The target is a DUF7878 domain-containing protein from Bacillales.

Target sequence: MNIIETKHTNANNITFEYEFTSKSESISNKQRADVPSILAVEALFIIKINDERYFEAELAILEFYKALFEWKTKVRDNFVPEFHYYTIEYGEYEDGALISLWPFSHQAKVTSIWAEADLHNVFERDYVVAAFCALEQRLREDIEGYFHIDLKYFLQHIPEHIPYFDDEEAT

Starting minibinder: GMSVAELIRAAFKLAVQIMEAKGDSAKQKALREQLNETIAELRKKSKNPKHVELVVYYVEDSLAKAAQ

Predicted starting complex, target first:
């Protein structure tokens, strides 16, 4: 179990935990362009808020990593974009994303359509942004170390799912 | 029966299994029949047909490239 924790005294705290559930040989650099092979790589991923479980699911961990990577490239000193993770493996997002970060002013909210409890999910913005950025870095290191791959060769091939909402009668 | 999410995961896993069975035509044929059944059930159950066709596209594109 990999644990990513940033301590934040006297305020709401978030912790990320994950454990790879696929075998280390489940993916190799030569499969870097094969979408089914990429999506088959899984990890149990957990979000805790003040040590209480908020989210727990088996994720297509390379897909999740790609979402974090792309979001992190858009973070600036004076601008934090929203983060939304949608997986191609689910199709019902009318109520929101699997994991979202909603910055507003000096705060940010973490939400999930699969939240396991009604917890206090608002954080100091710079704190939780740093936590998500640290998650991206540690997840990259752990994926590359566990699967013996180089993610830079995968990034262009890992799908980014943006769901189509309001499937109107187009046909 | 299987949920939509379980069917999508099964479709991707079956595609991987078909590619791993390269050189075993009988096994590939059996896995392809299972994949076809999985996709048919997915099309029947899903409330989002555009999403289903994206899944099918990724599966079929991968299998077509592997067959070359």
């Amino acid at each position: 179990m990999n644990i990513i924790e940033t301590k934040h005294t006297n305020a709401n705290n978030i912790t990320f935990e994950y454990e790879f559930t696929s075998k280390s040989e489940s993916i190799s650099n030569k499969q870097r362009a094969d979408v089914p092979s990429i999506l088959a790589v899984e990890a149990l991923f957990i979000i805790k808020i003040n040590d209480e479980r908020y989210f727990e699911a088996e994720l297509a961990i390379l897909e999740f990593y790609k979402a974090l990577f792309e979001w992190k490239t858009k973070v600036r000193d004076n601008f934090v974009p929203e983060f939304h993770y949608y997986t191609i493996e689910y199709g019902e997002y009318e109520d929101g994303a699997l994991i979202s970060l909603w910055p507003f002013s000096h705060q940010a909210k973490v939400t999930s359509i699969w939240a396991e409890a009604d917890l206090h999910n608002v954080f100091e913005r710079d704190y939780v942004v740093a936590a998500f950025c640290a998650l991206e870095q540690r997840l990259r290191e752990d994926i590359e170390g566990y699967f013996h791959i180089d993610l830079k060769y995968f990034l262009q091939h890992i799908p980014e799912h943006i769901p189509y909402f309001d499937d109107e009668e187009a046909t | 029966g299987m949920s939509v999410a379980e069917l999508i995961r099964a479709a991707f896993k079956l595609a991987v299994q078909i590619m791993e069975a390269k050189g075993d035509s009988a096994k590939q044929k059996a896995l392809r029949e299972q994949l076809n059944e999985t996709i048919a059930e997915l099309r029947k159950k899903s409330k989002n047909p555009k999403h289903v066709e994206l899944v099918v596209y990724y599966v079929e594109d991968s299998l077509a490239k592997a067959a070359q």

All structures and binding outcomes here are computed predictions, and none was checked by experiment.

## Trial 1: R9K and L54Q

In the binder's first helix, R9 formed salt bridges with target E42 and E89 and a hydrogen bond to the E58 backbone. L54, in the third helix, rested on target I88. The variant's affinity was estimated to be close to that of the starting sequence, which remained the working design. K9 kept only the E42 bridge, while Q54 still lay against I88. Preserving the charge and that packing may have been enough.

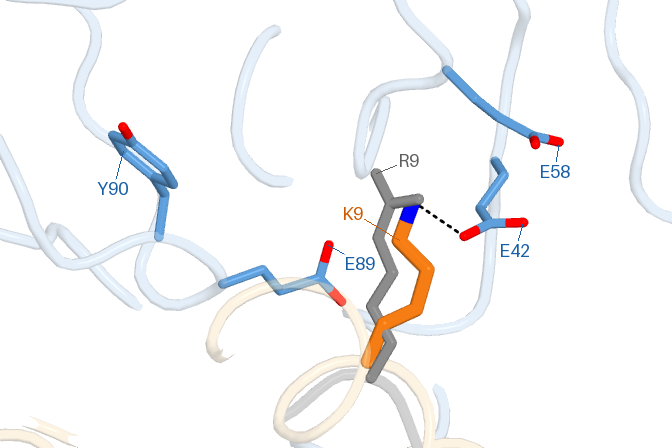
R9K near target E42, E58 and E89, with the old side chain gray, the new one orange and target residues blue. Throughout, dashed lines are the polar contacts of just the one model drawn; the text goes by what most predictions agree on, which may be fewer bonds.

## Trial 2: I8T and L54Q

Binder I8 packed against target E89, and L54 against I88. With these substitutions, binding was predicted to be disfavoured, so they were dropped. Both contacts survived, but binder F12 lost touch with E89. Since L54Q had been tolerated alongside R9K, the smaller, more polar T8 was the likelier cause.

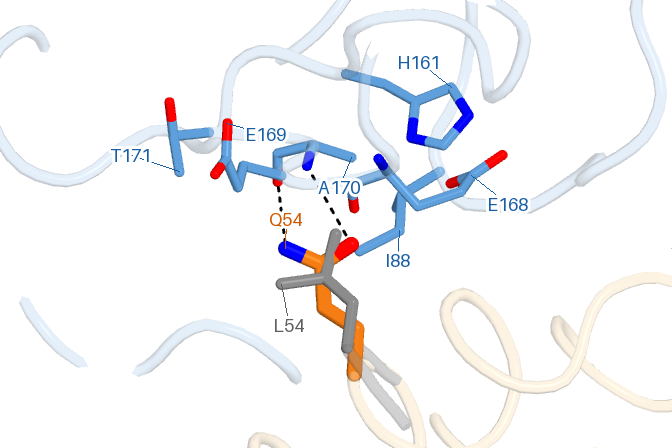
L54Q near target I88 and H161.

## Trial 3: K47L and Y58D

The binder's loop residue K47 grazed target E92, while Y58 in the third helix covered target V35 and I88. Predicted affinity worsened sharply, and the pair was discarded. No reliable binding arrangement emerged. Replacing an aromatic ring with a short carboxylate on a hydrophobic patch was probably costly, though K47L may have contributed.

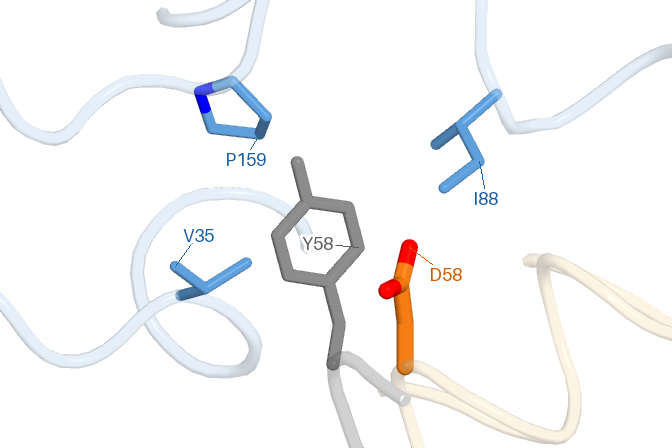
Y58D near target V35, I88 and P159.

## Trial 4: A5I, I8V, R9E and V55F

Binder A5 touched target Y90, I8 touched E89, R9 bridged E42 and E89, and V55 just reached I88. Against the working design, this variant was computed to be far worse and was rejected. It could not be placed confidently on the target. R9E was the obvious suspect among the four, since it would put a negative charge between two glutamates.

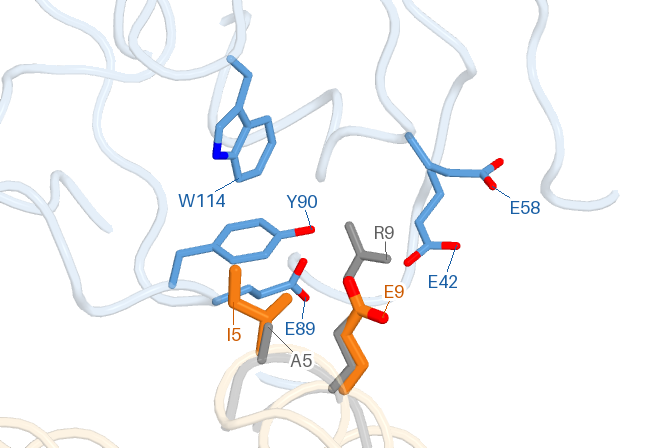
R9E and A5I, laid onto the earlier design's pose, near target E42, E89 and Y90.

## Trial 5: R9K and M19K

Binder R9 paired with target E42 and E89, while M19, further along the first helix, only brushed target D34 and S37. The variant's affinity was estimated to be higher, and it became the working design. This time K9 kept both salt bridges and the E58 backbone hydrogen bond, and K19 added a bridge to D34. That extra charge pair plausibly helped, although the two substitutions arrived together.

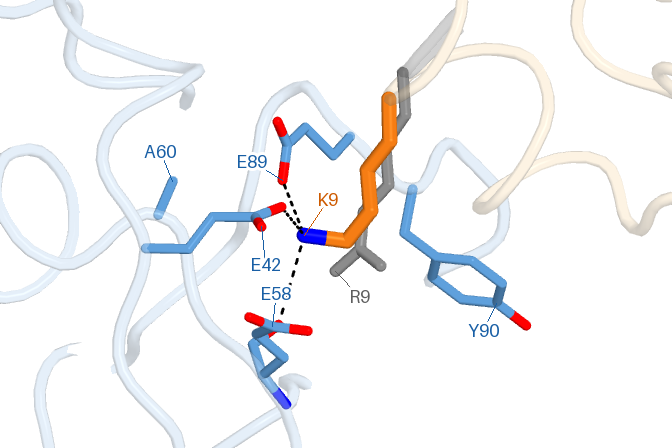
R9K near target E42, E58 and E89.

## Trial 6: V16L and S62M

Binder V16 sat on target P36 and S37, and S62 touched P36 while hydrogen-bonding to D34. The interaction was predicted to be disfavoured, and neither substitution was kept. Both larger side chains still packed, but M62 could not replace the hydrogen bond. Binder K9 and K13 also lost their bridges to target E89 and E42, respectively, suggesting that the added bulk shifted the first helix.

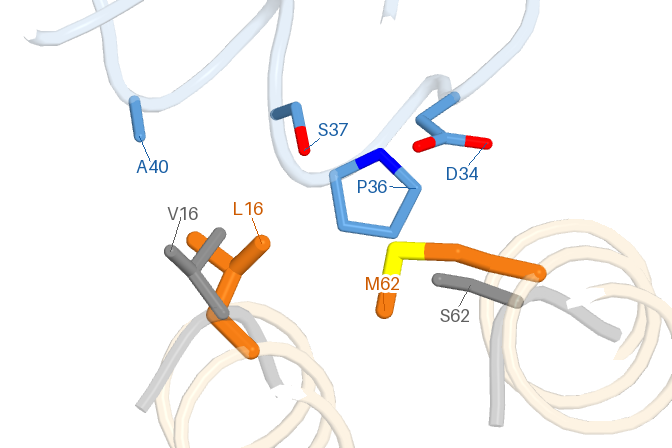
V16L and S62M near target D34, P36 and S37.

## Trial 7: A5S and K19M

Binder A5 lay at the edge of target E89 and Y90, and K19 bridged to D34. Predicted affinity held about level, so the working design stayed. S5 hydrogen-bonded to the E89 backbone, and M19 merely packed against D34. Either the new bond offset the lost bridge, or that bridge mattered less than trial 5 suggested.

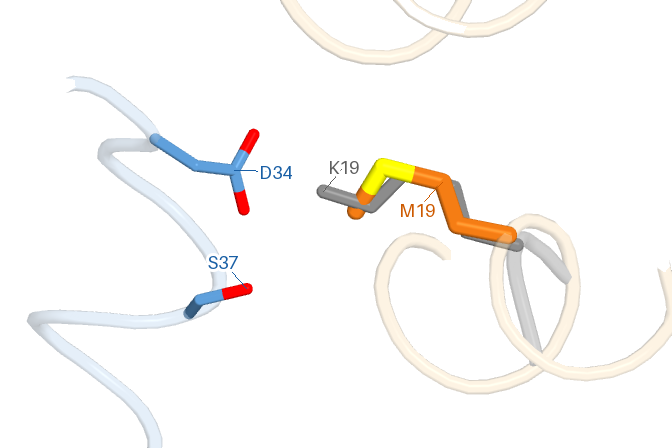
K19M near target D34 and S37.

## Trial 8: S46E and H51N

The binder's loop residue S46 had no stable target contact. H51 hydrogen-bonded to the target's I88 backbone and packed against I88, Y90, G91 and H161. The variant came out better in the prediction and became the working design. N51 kept the backbone bond and added one to target Y93, while binder A5, I8 and K47 gained packing. The compact amide probably suited this loop, particularly as E46 sat near the like-charged target E92, but neither substitution was tested alone.

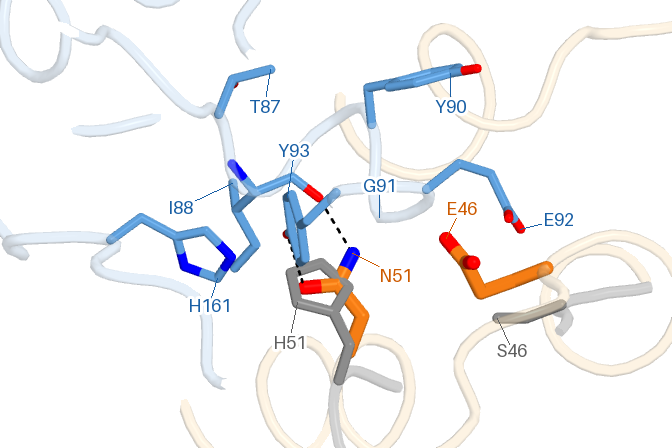
H51N and S46E near target I88, G91, E92 and Y93.

## Trial 9: N48L and V55Y

Binder N48 lay against target G91 and hydrogen-bonded to its backbone, while V55 packed on I88. Affinity was estimated to be far lower, and the variant was set aside. L48 made no lasting contact, as might be expected without a polar side chain. Y55 still touched I88, but its bulk may have disturbed the fit, since binder K9 also lost its bond to the target's E58 backbone.

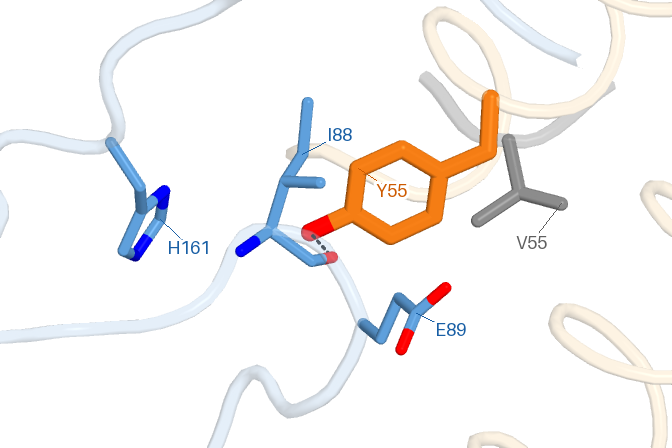
V55Y near target I88, E89 and H161.

## Trial 10: K50I and V59L

In the binder's third helix, K50 skimmed target Y164 and V59 skimmed P36. Binding was predicted to be strongly disfavoured, and the pair was dropped. I50 had no persistent contact, and L59 remained marginal at P36. These small contact changes did not explain the result.

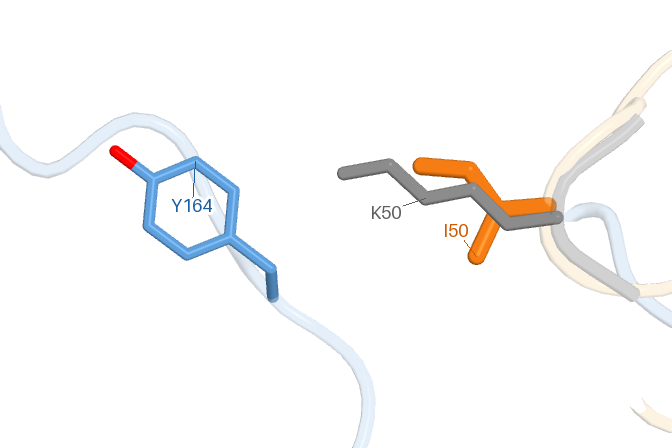
K50I near target Y164.

## Trial 11: I8E and S62T

Binder I8 packed against target I88 and E89, and S62 contacted D34 and P36. Predicted affinity fell steeply, so the working design stood. The binder adopted a different pose, with E8 contacting target S105, H106 and Q107 and T62 disengaged. A carboxylate beside E89 may have made the original placement unfavourable.

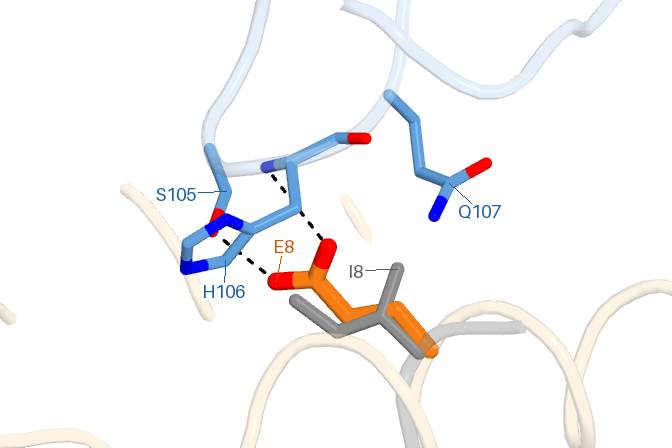
I8E near target S105, H106 and Q107, with the earlier binder laid onto the variant's pose.

## Trial 12: A5V, K29A, K50E and V52A

Binder A5 touched target E89, and K50 barely reached Y164. K29, in the second helix, and V52, in the third, had no regular target contacts. The variant was computed to be better and became the working design with all four substitutions. V5 packed against target E89, Y90 and W114, while the other three made no steady contact. Added hydrophobic packing at position 5 was the simplest explanation, though indirect effects from the others remained possible.

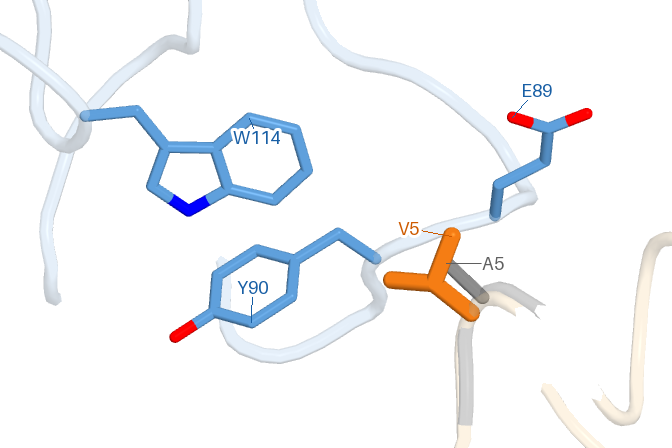
A5V near target E89, Y90 and W114.

## Trial 13: F12Y and V16H

Binder F12 nestled among target P36, L39 and I88, with V16 alongside on P36 and S37. The variant's affinity was estimated to be much lower, and it was rejected. The prediction gave no dependable pose. Both substitutions brought extra size and polarity to a largely nonpolar patch, which probably had neither room nor partners for them.

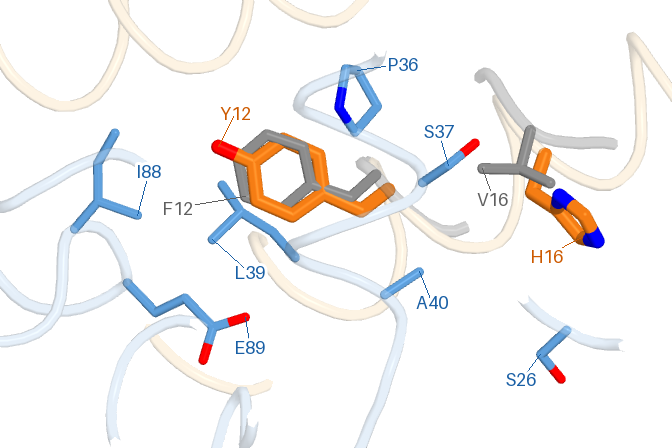
F12Y and V16H near target P36, S37, L39 and I88.

## Trial 14: E46Q and L54F

Binder E46 scarcely touched target G91, and L54 packed on I88. The interaction was predicted to be essentially unaffected, and the working design was retained. Q46 hydrogen-bonded to target E92 and the Y90 backbone, while F54 moved over to H161. Binder V5 and N48 lost some packing, so gains and losses may have cancelled.

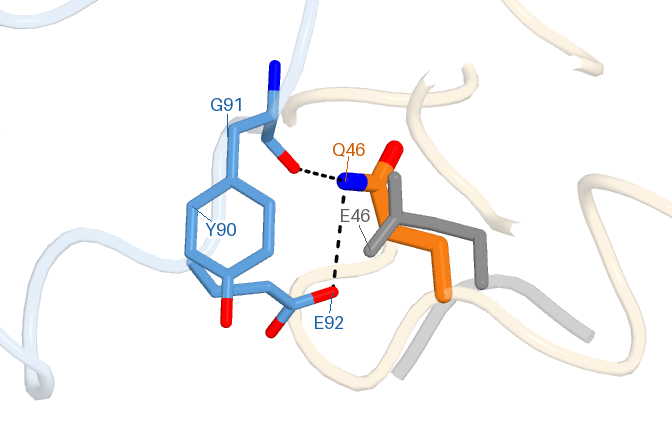
E46Q near target Y90, G91 and E92.

## Trial 15: V5A, K9R, K19M and N51H

These substitutions restored four starting residues. Binder V5 touched target E89, Y90 and W114, K9 bridged E42 and E89, K19 bridged D34, and N51 hydrogen-bonded to I88 and Y93. Predicted affinity dropped markedly, and the reversions were discarded. Position 5 lost most of its packing, and the D34 bridge and the hydrogen bonds to target E58, G91 and Y93 disappeared. The four residues evidently mattered as a group, but their shares could not be separated.

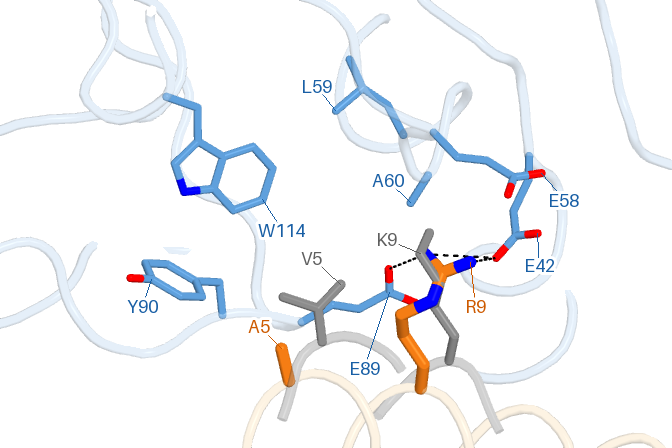
K9R and V5A near target E42, E58, E89, Y90 and W114.

## Trial 16: A15G and K19E

Binder A15 rested on target P36, and K19 paired with D34. This variant was modelled as far worse than the working design and was not kept. G15 lost the contact, E19 faced a like charge at D34, and binder N48 and N51 lost their bonds to target G91 and Y93. Charge repulsion and a helix loosened by glycine could both have contributed.

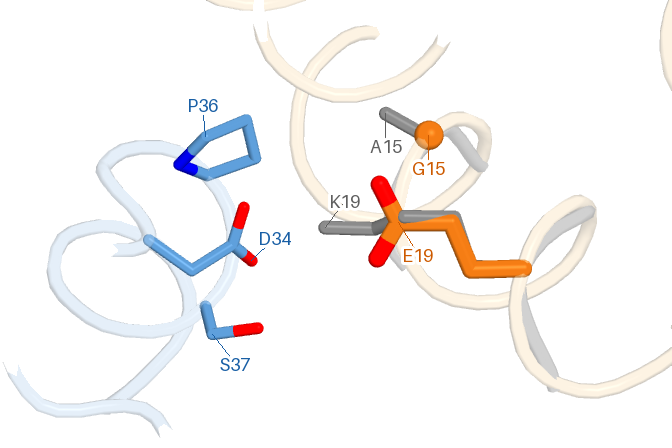
K19E and A15G near target D34, P36 and S37.

## Trial 17: K13R and V55I

Binder K13 formed a salt bridge with target E42, and V55 packed on I88. Affinity was estimated to be lower, so the working design stayed. Both contacts persisted, but binder N48 and N51 lost packing on target G91, and N51 lost its Y93 bond. The larger I55, one helical turn from N51, may have nudged that region away.

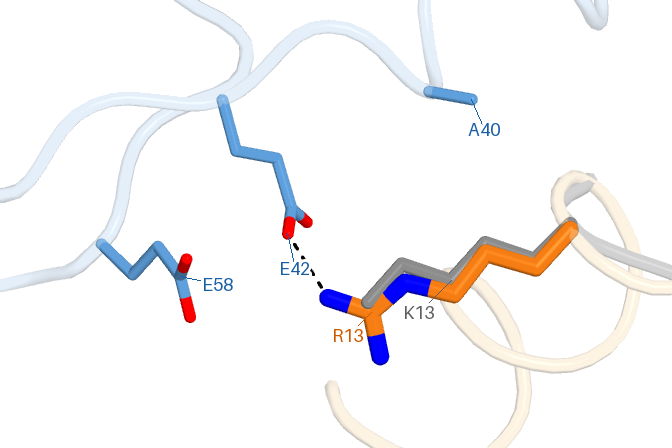
K13R near target A40, E42 and E58.

## Trial 18: V5Y, K9Y, F12L and N51Y

Binder V5 packed on target E89, Y90 and W114, and K9 bridged E42 and E89. F12 covered P36, L39 and I88, while N51 bonded to I88 and Y93. Binding was predicted to be heavily disfavoured, and the variant was dropped. Y5 kept its contacts, but Y9 traded both bridges for a hydrogen bond to E42, L12 missed I88, and Y51 lost both hydrogen bonds. Aromatic bulk apparently could not replace those polar interactions.

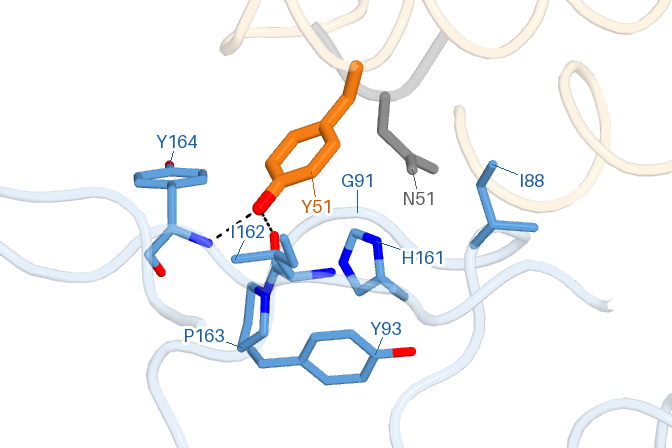
N51Y near target I88, G91, Y93 and H161.

## Trial 19: K47R and V55G

Binder K47 lay against target E92, and V55 against I88. Predicted affinity worsened, and neither substitution was kept. R47 gained a salt bridge to E92, but G55 hardly reached I88 and binder N51 lost its bond to target Y93. Lost packing and greater helix flexibility probably outweighed the new charge pair.

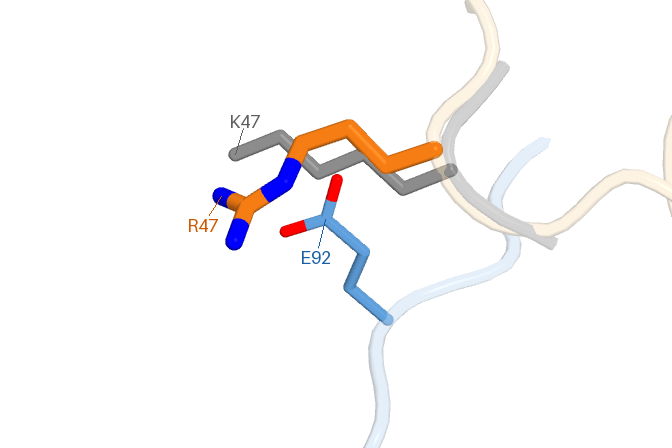
K47R near target E92.

## What the predictions favoured

The best design came from trial 12 and was predicted to bind far better than the start, with a confidently modelled interface. It carried A5V, R9K, M19K, K29A, S46E, K50E, H51N and V52A.

Final sequence: GMSVVELIKAAFKLAVQIKEAKGDSAKQAALREQLNETIAELRKKEKNPENAELVVYYVEDSLAKAAQ

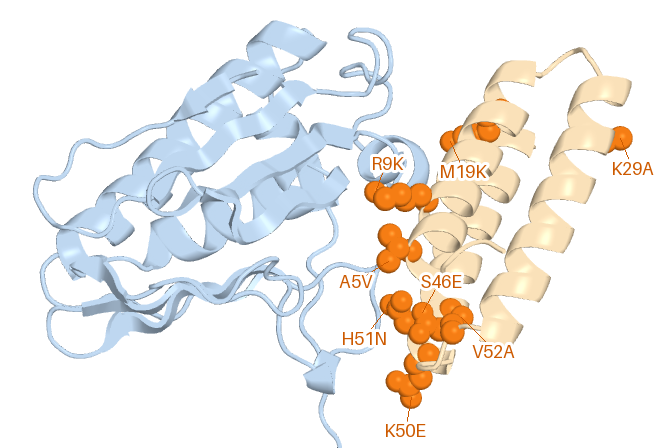
The final complex, with the target pale blue, the binder pale orange and side chains that differ from the start as orange spheres.

The predictions favoured a snug hydrophobic core, with binder F12, A15, V16, V55 and Y58 covering target V35, P36, L39 and I88. Beside it, binder V5 reached target Y90 and W114, and I8 packed on E89. Position 54 was more forgiving, with glutamine and phenylalanine both appearing in neutral variants.

Around that core, they favoured lysines at binder positions 9, 13 and 19, facing target E42, E89 and D34. Compact polar side chains supplied hydrogen bonds: binder N48 to target G91, N51 to I88 and Y93, and S62 to D34.

The changes to avoid, all judged from combined substitutions, were acidic residues at binder positions 8, 9, 19 and 58, added bulk at 16, 55 and 62, glycine at 15 or 55, replacement of F12, and loss of the asparagines at 48 and 51.